# Refining a minibinder against a bacterial DNA repair methyltransferase

The target is a bacterial methylated-DNA–[protein]-cysteine S-methyltransferase, or possibly one domain of it. Proteins of this family repair DNA by transferring a methyl group from a damaged base to one of their own cysteines.

The binding site combines an exposed strand edge at the target's N terminus, a largely nonpolar helical surface and the surrounding loops. The binder has 65 residues and four strands.

Target sequence: MRLTWLDEVLVALDFDAVQSGAESMDVAAWMMPTLDWLAAYCSAGSLAPFPEMKPPEMKPKGTAFQRKVWAELLHIPWGESITYAELARRVASSPRAVGGALRANPLPIFIPCHRVVAASGLGGYAGASELGQARKRWLLQHEGGSTRV

Starting binder sequence: SSVTWRLEPVEDSPDGDPDLYRLIGTTTDDDGRVSTVVLVVRLVVRRTRDDDGRRVYTLDIAILN

Binder strand 4 pairs with the backbone of target M1, L3, W5 and D7. Strand 3 runs past target S24 and M25, and side chains from the first three strands cover the helix around target A39.

All structures and binding effects here come from computer models, not measurements. Each design is made from and compared with the reference, the best binder up to that point. Substitutions always refer to the binder.

## 1. L59V

L59V is predicted to be helpful. On strand 4, leucine lies against target L3, W5 and L35. Valine preserves the backbone hydrogen bond to target L3 but settles against target W5 and M31, while binder I63 gains contact with target C42. The benefit may come from this repacking of the hydrophobic interface. The design becomes the reference.

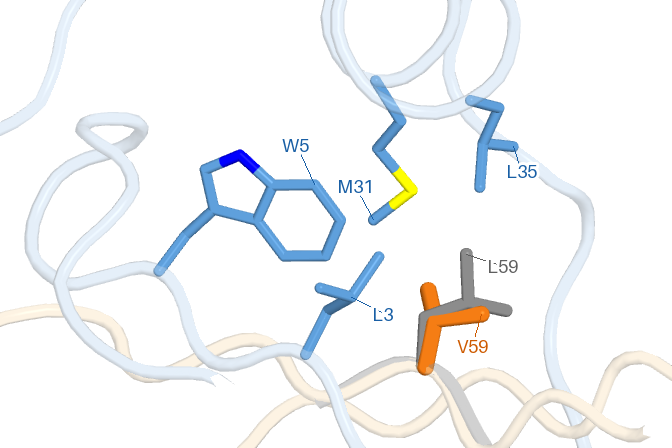
L59V beside target L3, W5, M31 and L35, with the old side chain in gray, the new one in orange and target residues in blue. The close-ups each come from a single predicted structure, whose polar contacts are dashed; some don't hold up in repeat predictions, and the text doesn't count them.

## 2. R55Q/T58S

With R55Q/T58S, predicted binding is reduced. Both positions lie on strand 4. Glutamine keeps the backbone pairing with target D7 but loses a further hydrogen bond to it. Serine, lacking threonine's methyl group, still touches target R2 but no longer T4. Either loss could matter, and neither substitution is kept.

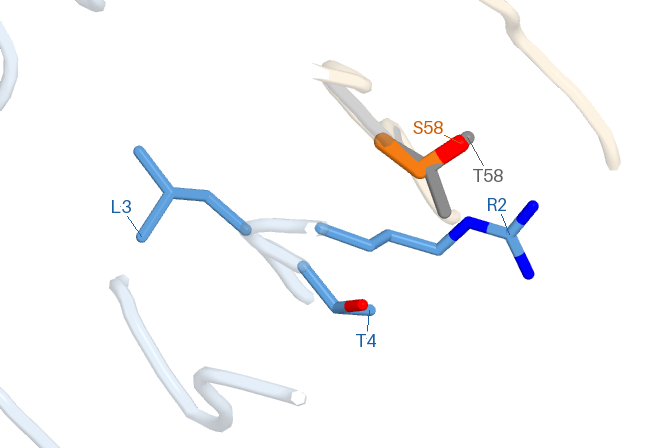
T58S with target R2, L3 and T4.

## 3. L39Q/R54N

The predicted effect of L39Q/R54N is strongly negative. Binder L39, on strand 3, rests on target A39, whereas glutamine finds no lasting partner. On strand 4, asparagine retains arginine's contact with target L6 but not D7. Putting a polar group at a nonpolar helix contact is a plausible cause, although this pair cannot separate the effects. The reference stands.

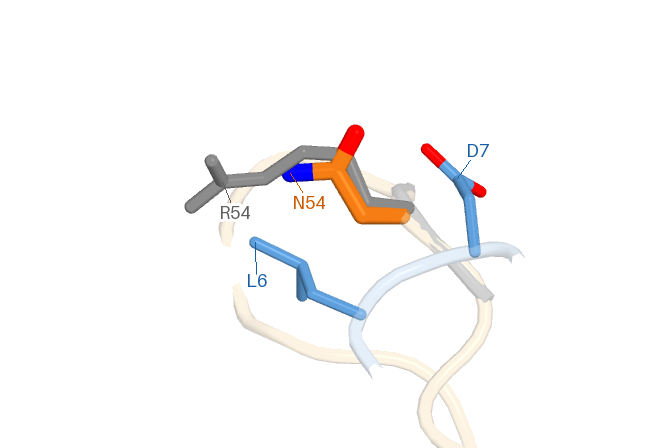
R54N beside target L6 and D7.

## 4. V45L

V45L is expected to hurt considerably. From strand 3, leucine touches target M25, V27 and M31 just as valine does, but the backbone hydrogen bond to target S24 disappears. A new salt bridge between binder R47 and target E23 does not compensate. The longer side chain may displace the strand from a close fit, and valine is retained.

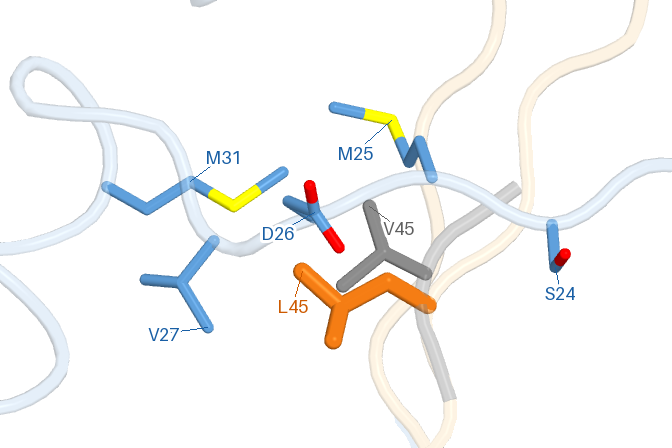
V45L among target S24, M25, D26, V27 and M31.

## 5. V59M/I61M

V59M/I61M leaves predicted binding essentially unchanged. Binder M59 adds target L3, V27 and L35 to valine's contacts, while position 61 shifts its packing from target L3 to L35. Both keep their backbone pairing. This face of strand 4 seems to accommodate flexible nonpolar side chains, but wider contact brings no net gain, so the pair is set aside.

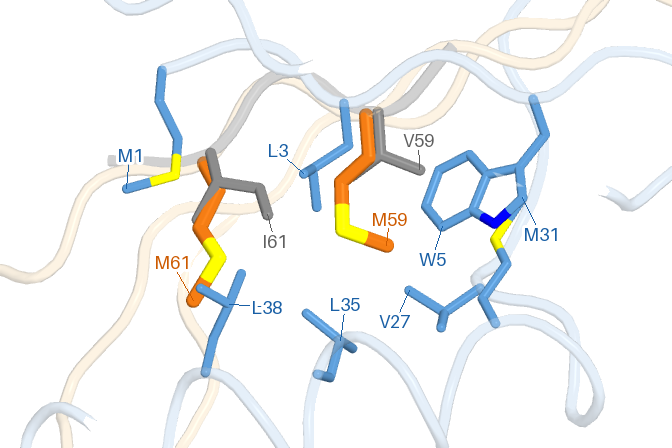
V59M/I61M with target M1, L3, W5, V27, M31, L35 and L38.

## 6. L39E

L39E is predicted to be very harmful. Like glutamine before it, glutamate fails to hold the contact with target A39, and binder I63 again leaves target C42. This time the substitution acts alone, which supports the inference that this patch of helix needs a nonpolar partner. Leucine stays.

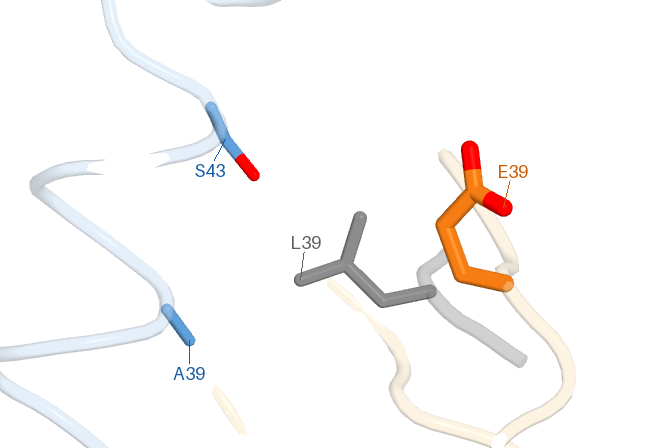
L39E near target A39 and S43.

## 7. W5M/V44Q

W5M/V44Q has a negative predicted effect. On strand 1, tryptophan spreads across target D36, A39, A40 and S43, and the narrower methionine misses D36. On strand 3, glutamine trades valine's contact with target S24 for glancing approaches along that loop. Binder L39 also loses target A39. Poorer coverage of the helix, the loop or both may be responsible, and the design is dropped.

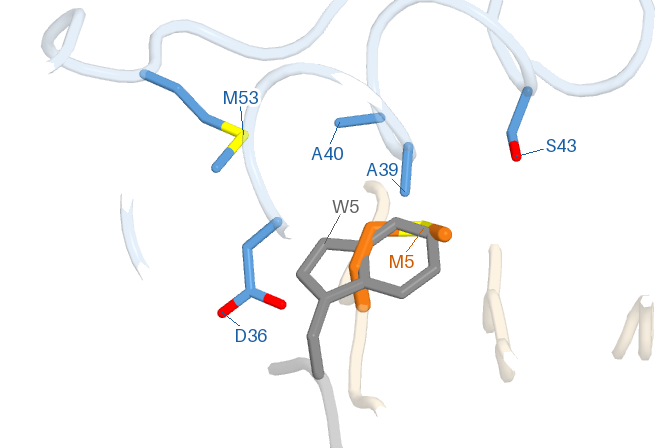
W5M with target D36, A39, A40 and S43.

## 8. D50N

D50N is predicted to be harmless, with no clear benefit. Aspartate and asparagine at this strand 3 position both merely graze target L6, so the charge appears to matter little, even though binder R54 gains a salt bridge to target D7. The reference keeps aspartate.

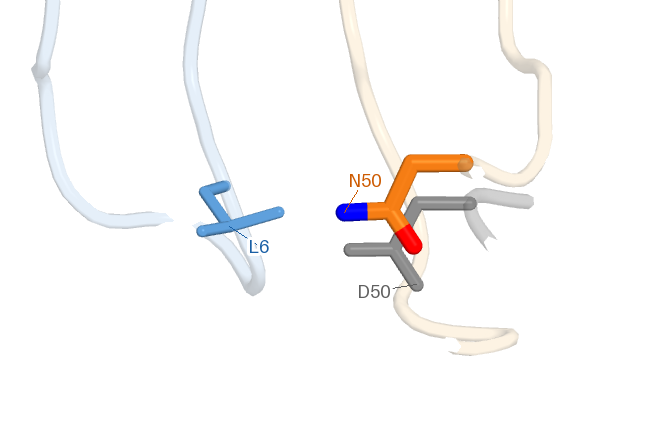
D50N near target L6.

## 9. R42V

R42V is expected to hurt. In the reference, this strand 3 arginine only brushes target Q19, and valine makes no consistent target contact. So small a difference does not readily explain the result. Arginine is retained.

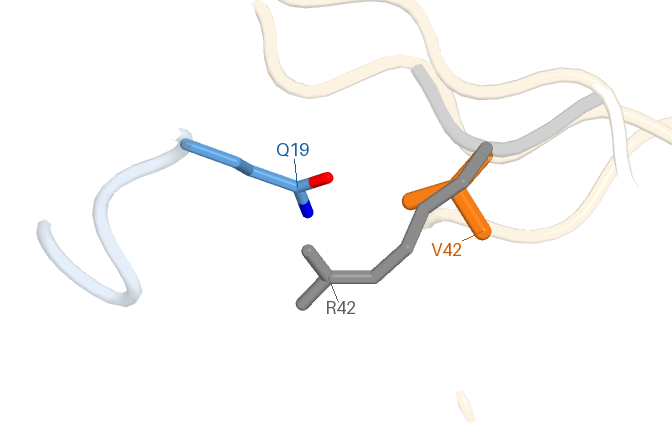
R42V beside target Q19.

## 10. R47E/R54E

Predicted binding is improved by R47E/R54E. Position 47, on strand 3, stays at the fringe of target M25, while position 54 gives up its contacts with target L6 and D7. Binder R55 now forms a salt bridge with target D7, and binder I61 reaches target L38. Removing a neighboring positive charge may help binder R55 engage the aspartate, but neither charge reversal can be credited alone. Both enter the reference.

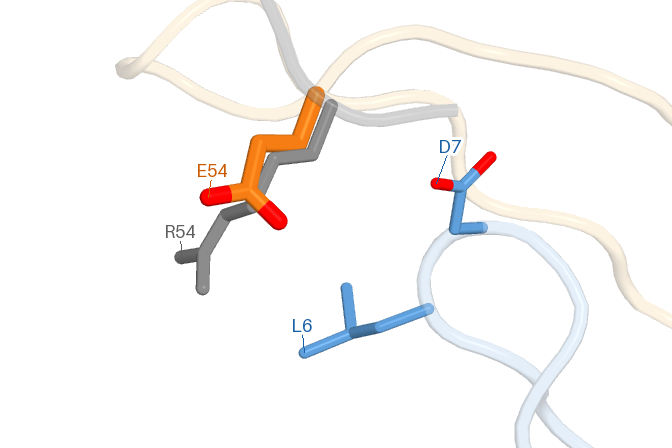
R54E with target L6 and D7.

## 11. I61M

On its own, I61M has a neutral predicted effect. Methionine loses isoleucine's packing against target M1 and L38 but preserves the backbone hydrogen bond to target M1. Strand pairing may therefore count for more here than the exact nonpolar side chain. The substitution is not carried forward.

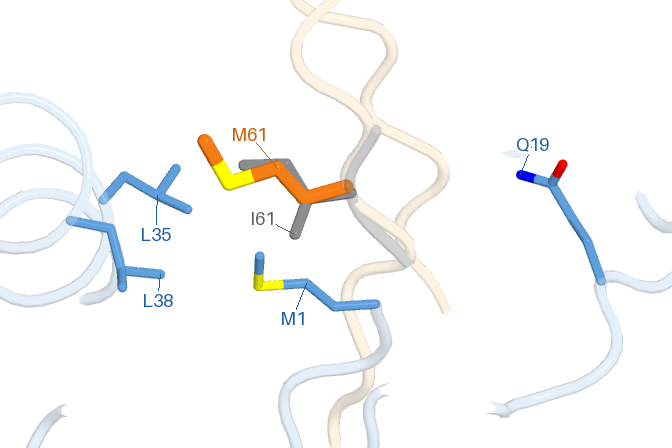
I61M with target M1, Q19, L35 and L38.

## 12. D19N

D19N is expected to help. This binder loop residue skims target S24 as aspartate, and both target A22 and S24 as asparagine. Elsewhere, binder T27 gains a hydrogen bond to the backbone of target A48. A neutral amide may sit more comfortably near a loop bearing target E23 and D26, though such light contacts leave the cause uncertain. This design becomes the reference.

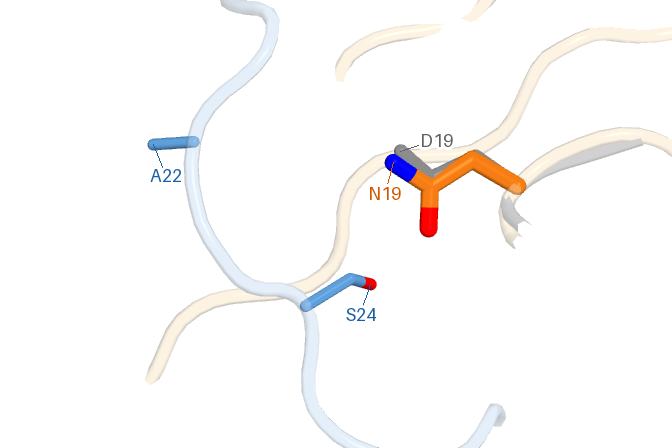
D19N near target A22 and S24.

## 13. T27V/I61M

Predicted binding is about the same with T27V/I61M. Valine, on strand 2, has no hydroxyl and loses the hydrogen bond to target A48. Methionine again keeps only the backbone pairing with target M1. A new hydrogen bond from binder W5 to the backbone of target D36 may offset these losses. The reference is unchanged.

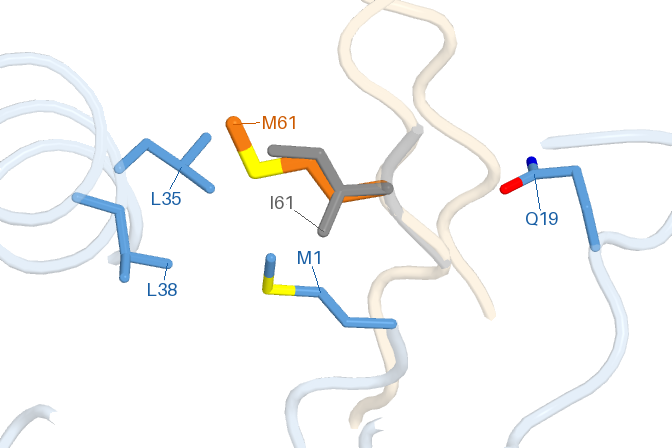
I61M shown with target M1, Q19, L35 and L38.

## 14. S1V

S1V sharply reduces predicted binding. The binder's N-terminal serine lies against target P49 and forms a backbone hydrogen bond with target E52. Valine does neither, and contacts from binder T27 to target A48 and from binder V37 to target S43 also vanish. A branched nonpolar residue may keep the terminus from settling on this loop, so serine stays.

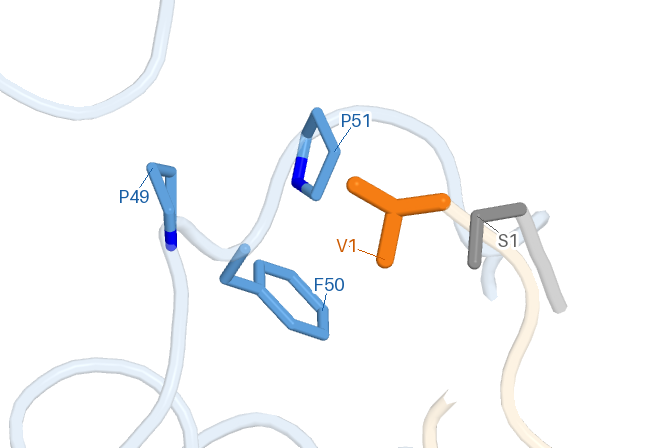
S1V beside target P49, F50 and P51.

## 15. T58I

T58I is predicted to be harmful. Isoleucine touches target R2 but loses target T4, as serine did. Since serine preserves the hydroxyl and isoleucine the branching, this cross-strand contact may depend on having both, as threonine does. The substitution is discarded.

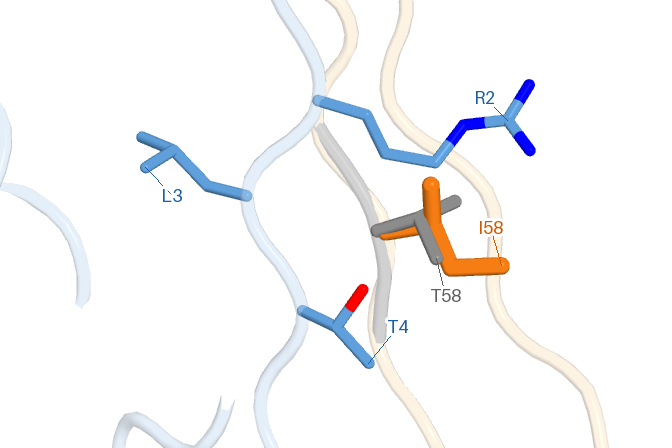
T58I with target R2, L3 and T4.

## 16. E47I

The predicted effect of E47I is negative. Isoleucine makes firmer contact with target M25 than glutamate does, but binder S1 loses target P49 and binder T27 loses its bond to target A48. The local gain may be outweighed by changes elsewhere or by removal of the charge. Glutamate remains.

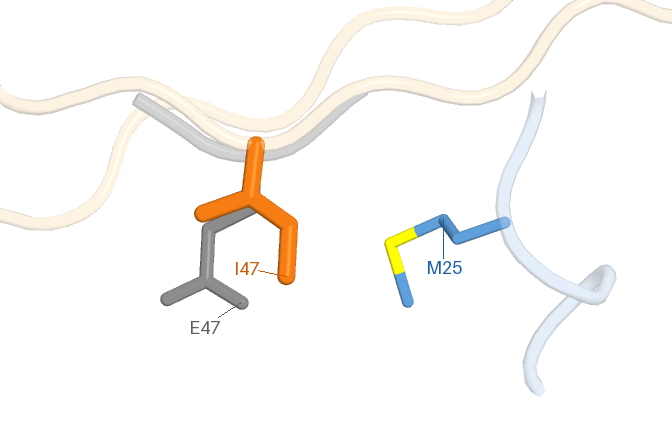
E47I beside target M25.

## 17. V44L

V44L is expected to hurt. Valine sits lightly along the target loop from Q19 to S24, whereas leucine leans on target Q19. Binder S1, T27 and V37 meanwhile lose contacts with target P49, A48 and S43, respectively. A longer side chain may shift the binder's seating, which would also fit the design containing V44Q. Valine is kept.

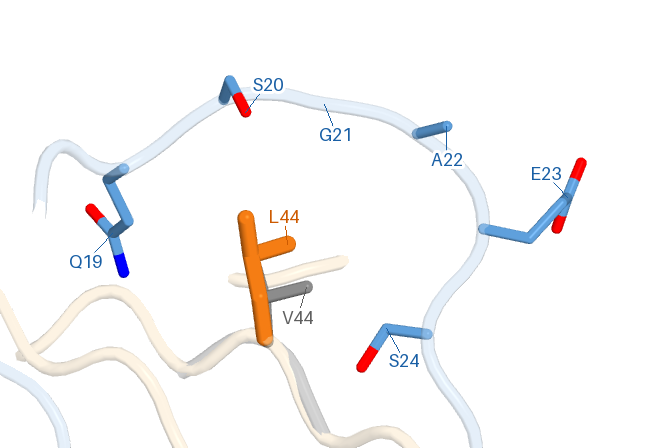
V44L along target Q19, S20, G21, A22, E23 and S24.

## 18. V3I

V3I is expected to make little difference. In the binder's N-terminal loop, isoleucine keeps the contact with target P51 and extends to target L47, while binder T27 loses its bond to target A48. These changes may cancel, and the reference stands.

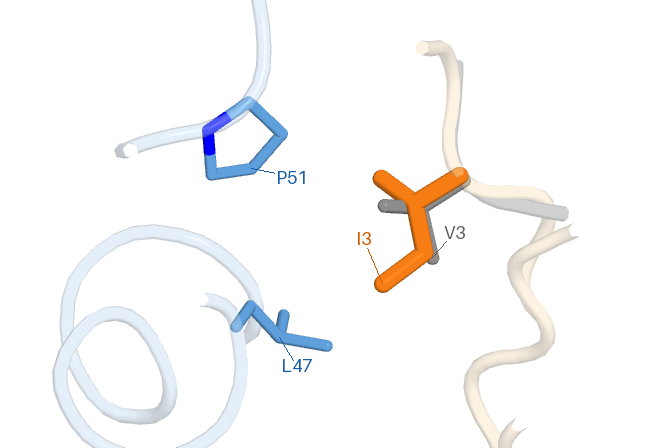
V3I with target L47 and P51.

## 19. A62P

With A62P, predicted binding is greatly reduced. Both residues scarcely reach target Q19, but binder S1, V3 and L7 lose contact with target P49, P51 and V27, respectively. Proline restricts the backbone and lacks an amide hydrogen, so it probably distorts strand 4, with effects that spread through the sheet. Alanine is retained.

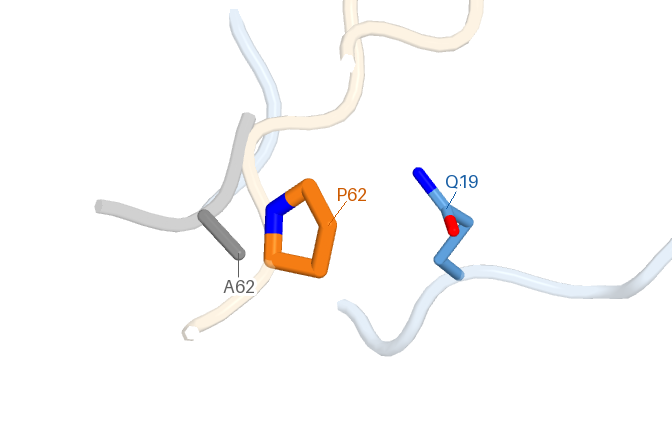
A62P near target Q19.

## The resulting binder

The best binder is design 12, which carries D19N/R47E/R54E/L59V. Its predicted binding is much improved over the starting design, and its interface is modelled with confidence.

Final binder sequence: SSVTWRLEPVEDSPDGDPNLYRLIGTTTDDDGRVSTVVLVVRLVVRETRDDDGERVYTVDIAILN

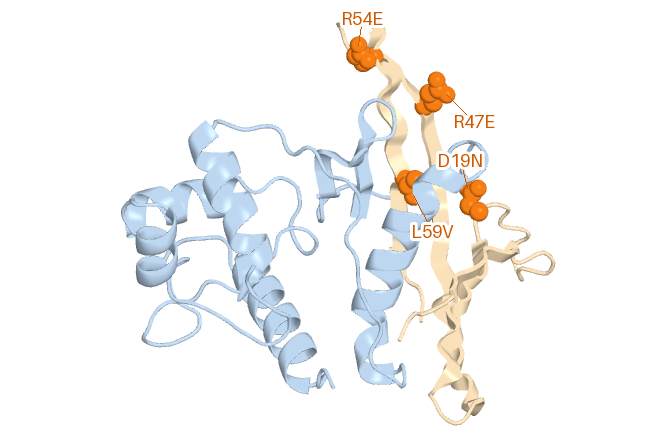
The final complex, with the target in pale blue, the binder in pale orange and side chains that differ from the start as orange spheres.

## What this target wants from a binder

The predictions favor a binder that extends the target's sheet through backbone pairing at binder positions 55, 57, 59 and 61. Binder Y57 and V59 cover target W5 and M31. Valine is preferred to leucine at 59, though the tolerated V59M/I61M pair suggests that size alone is not the reason. The strand's polar partners are binder T58 against target T4, and binder R55 and D60 in salt bridges with target D7 and R2.

Around the helix, the models favor a broad aromatic side chain at binder position 5, leucine at 39 and compact valine at 45. Near the target's loops, they favor serine at binder position 1, asparagine at 19, arginine at 42 and valine at 44, along with the glutamate pair at 47 and 54.

The changes to avoid most, according to the predictions, are a charged or polar residue at binder position 39, leucine at 45, valine at 1 and proline at 62. Added nonpolar bulk at 44, 47 or 58 is also expected to hurt, even where it creates a new local contact.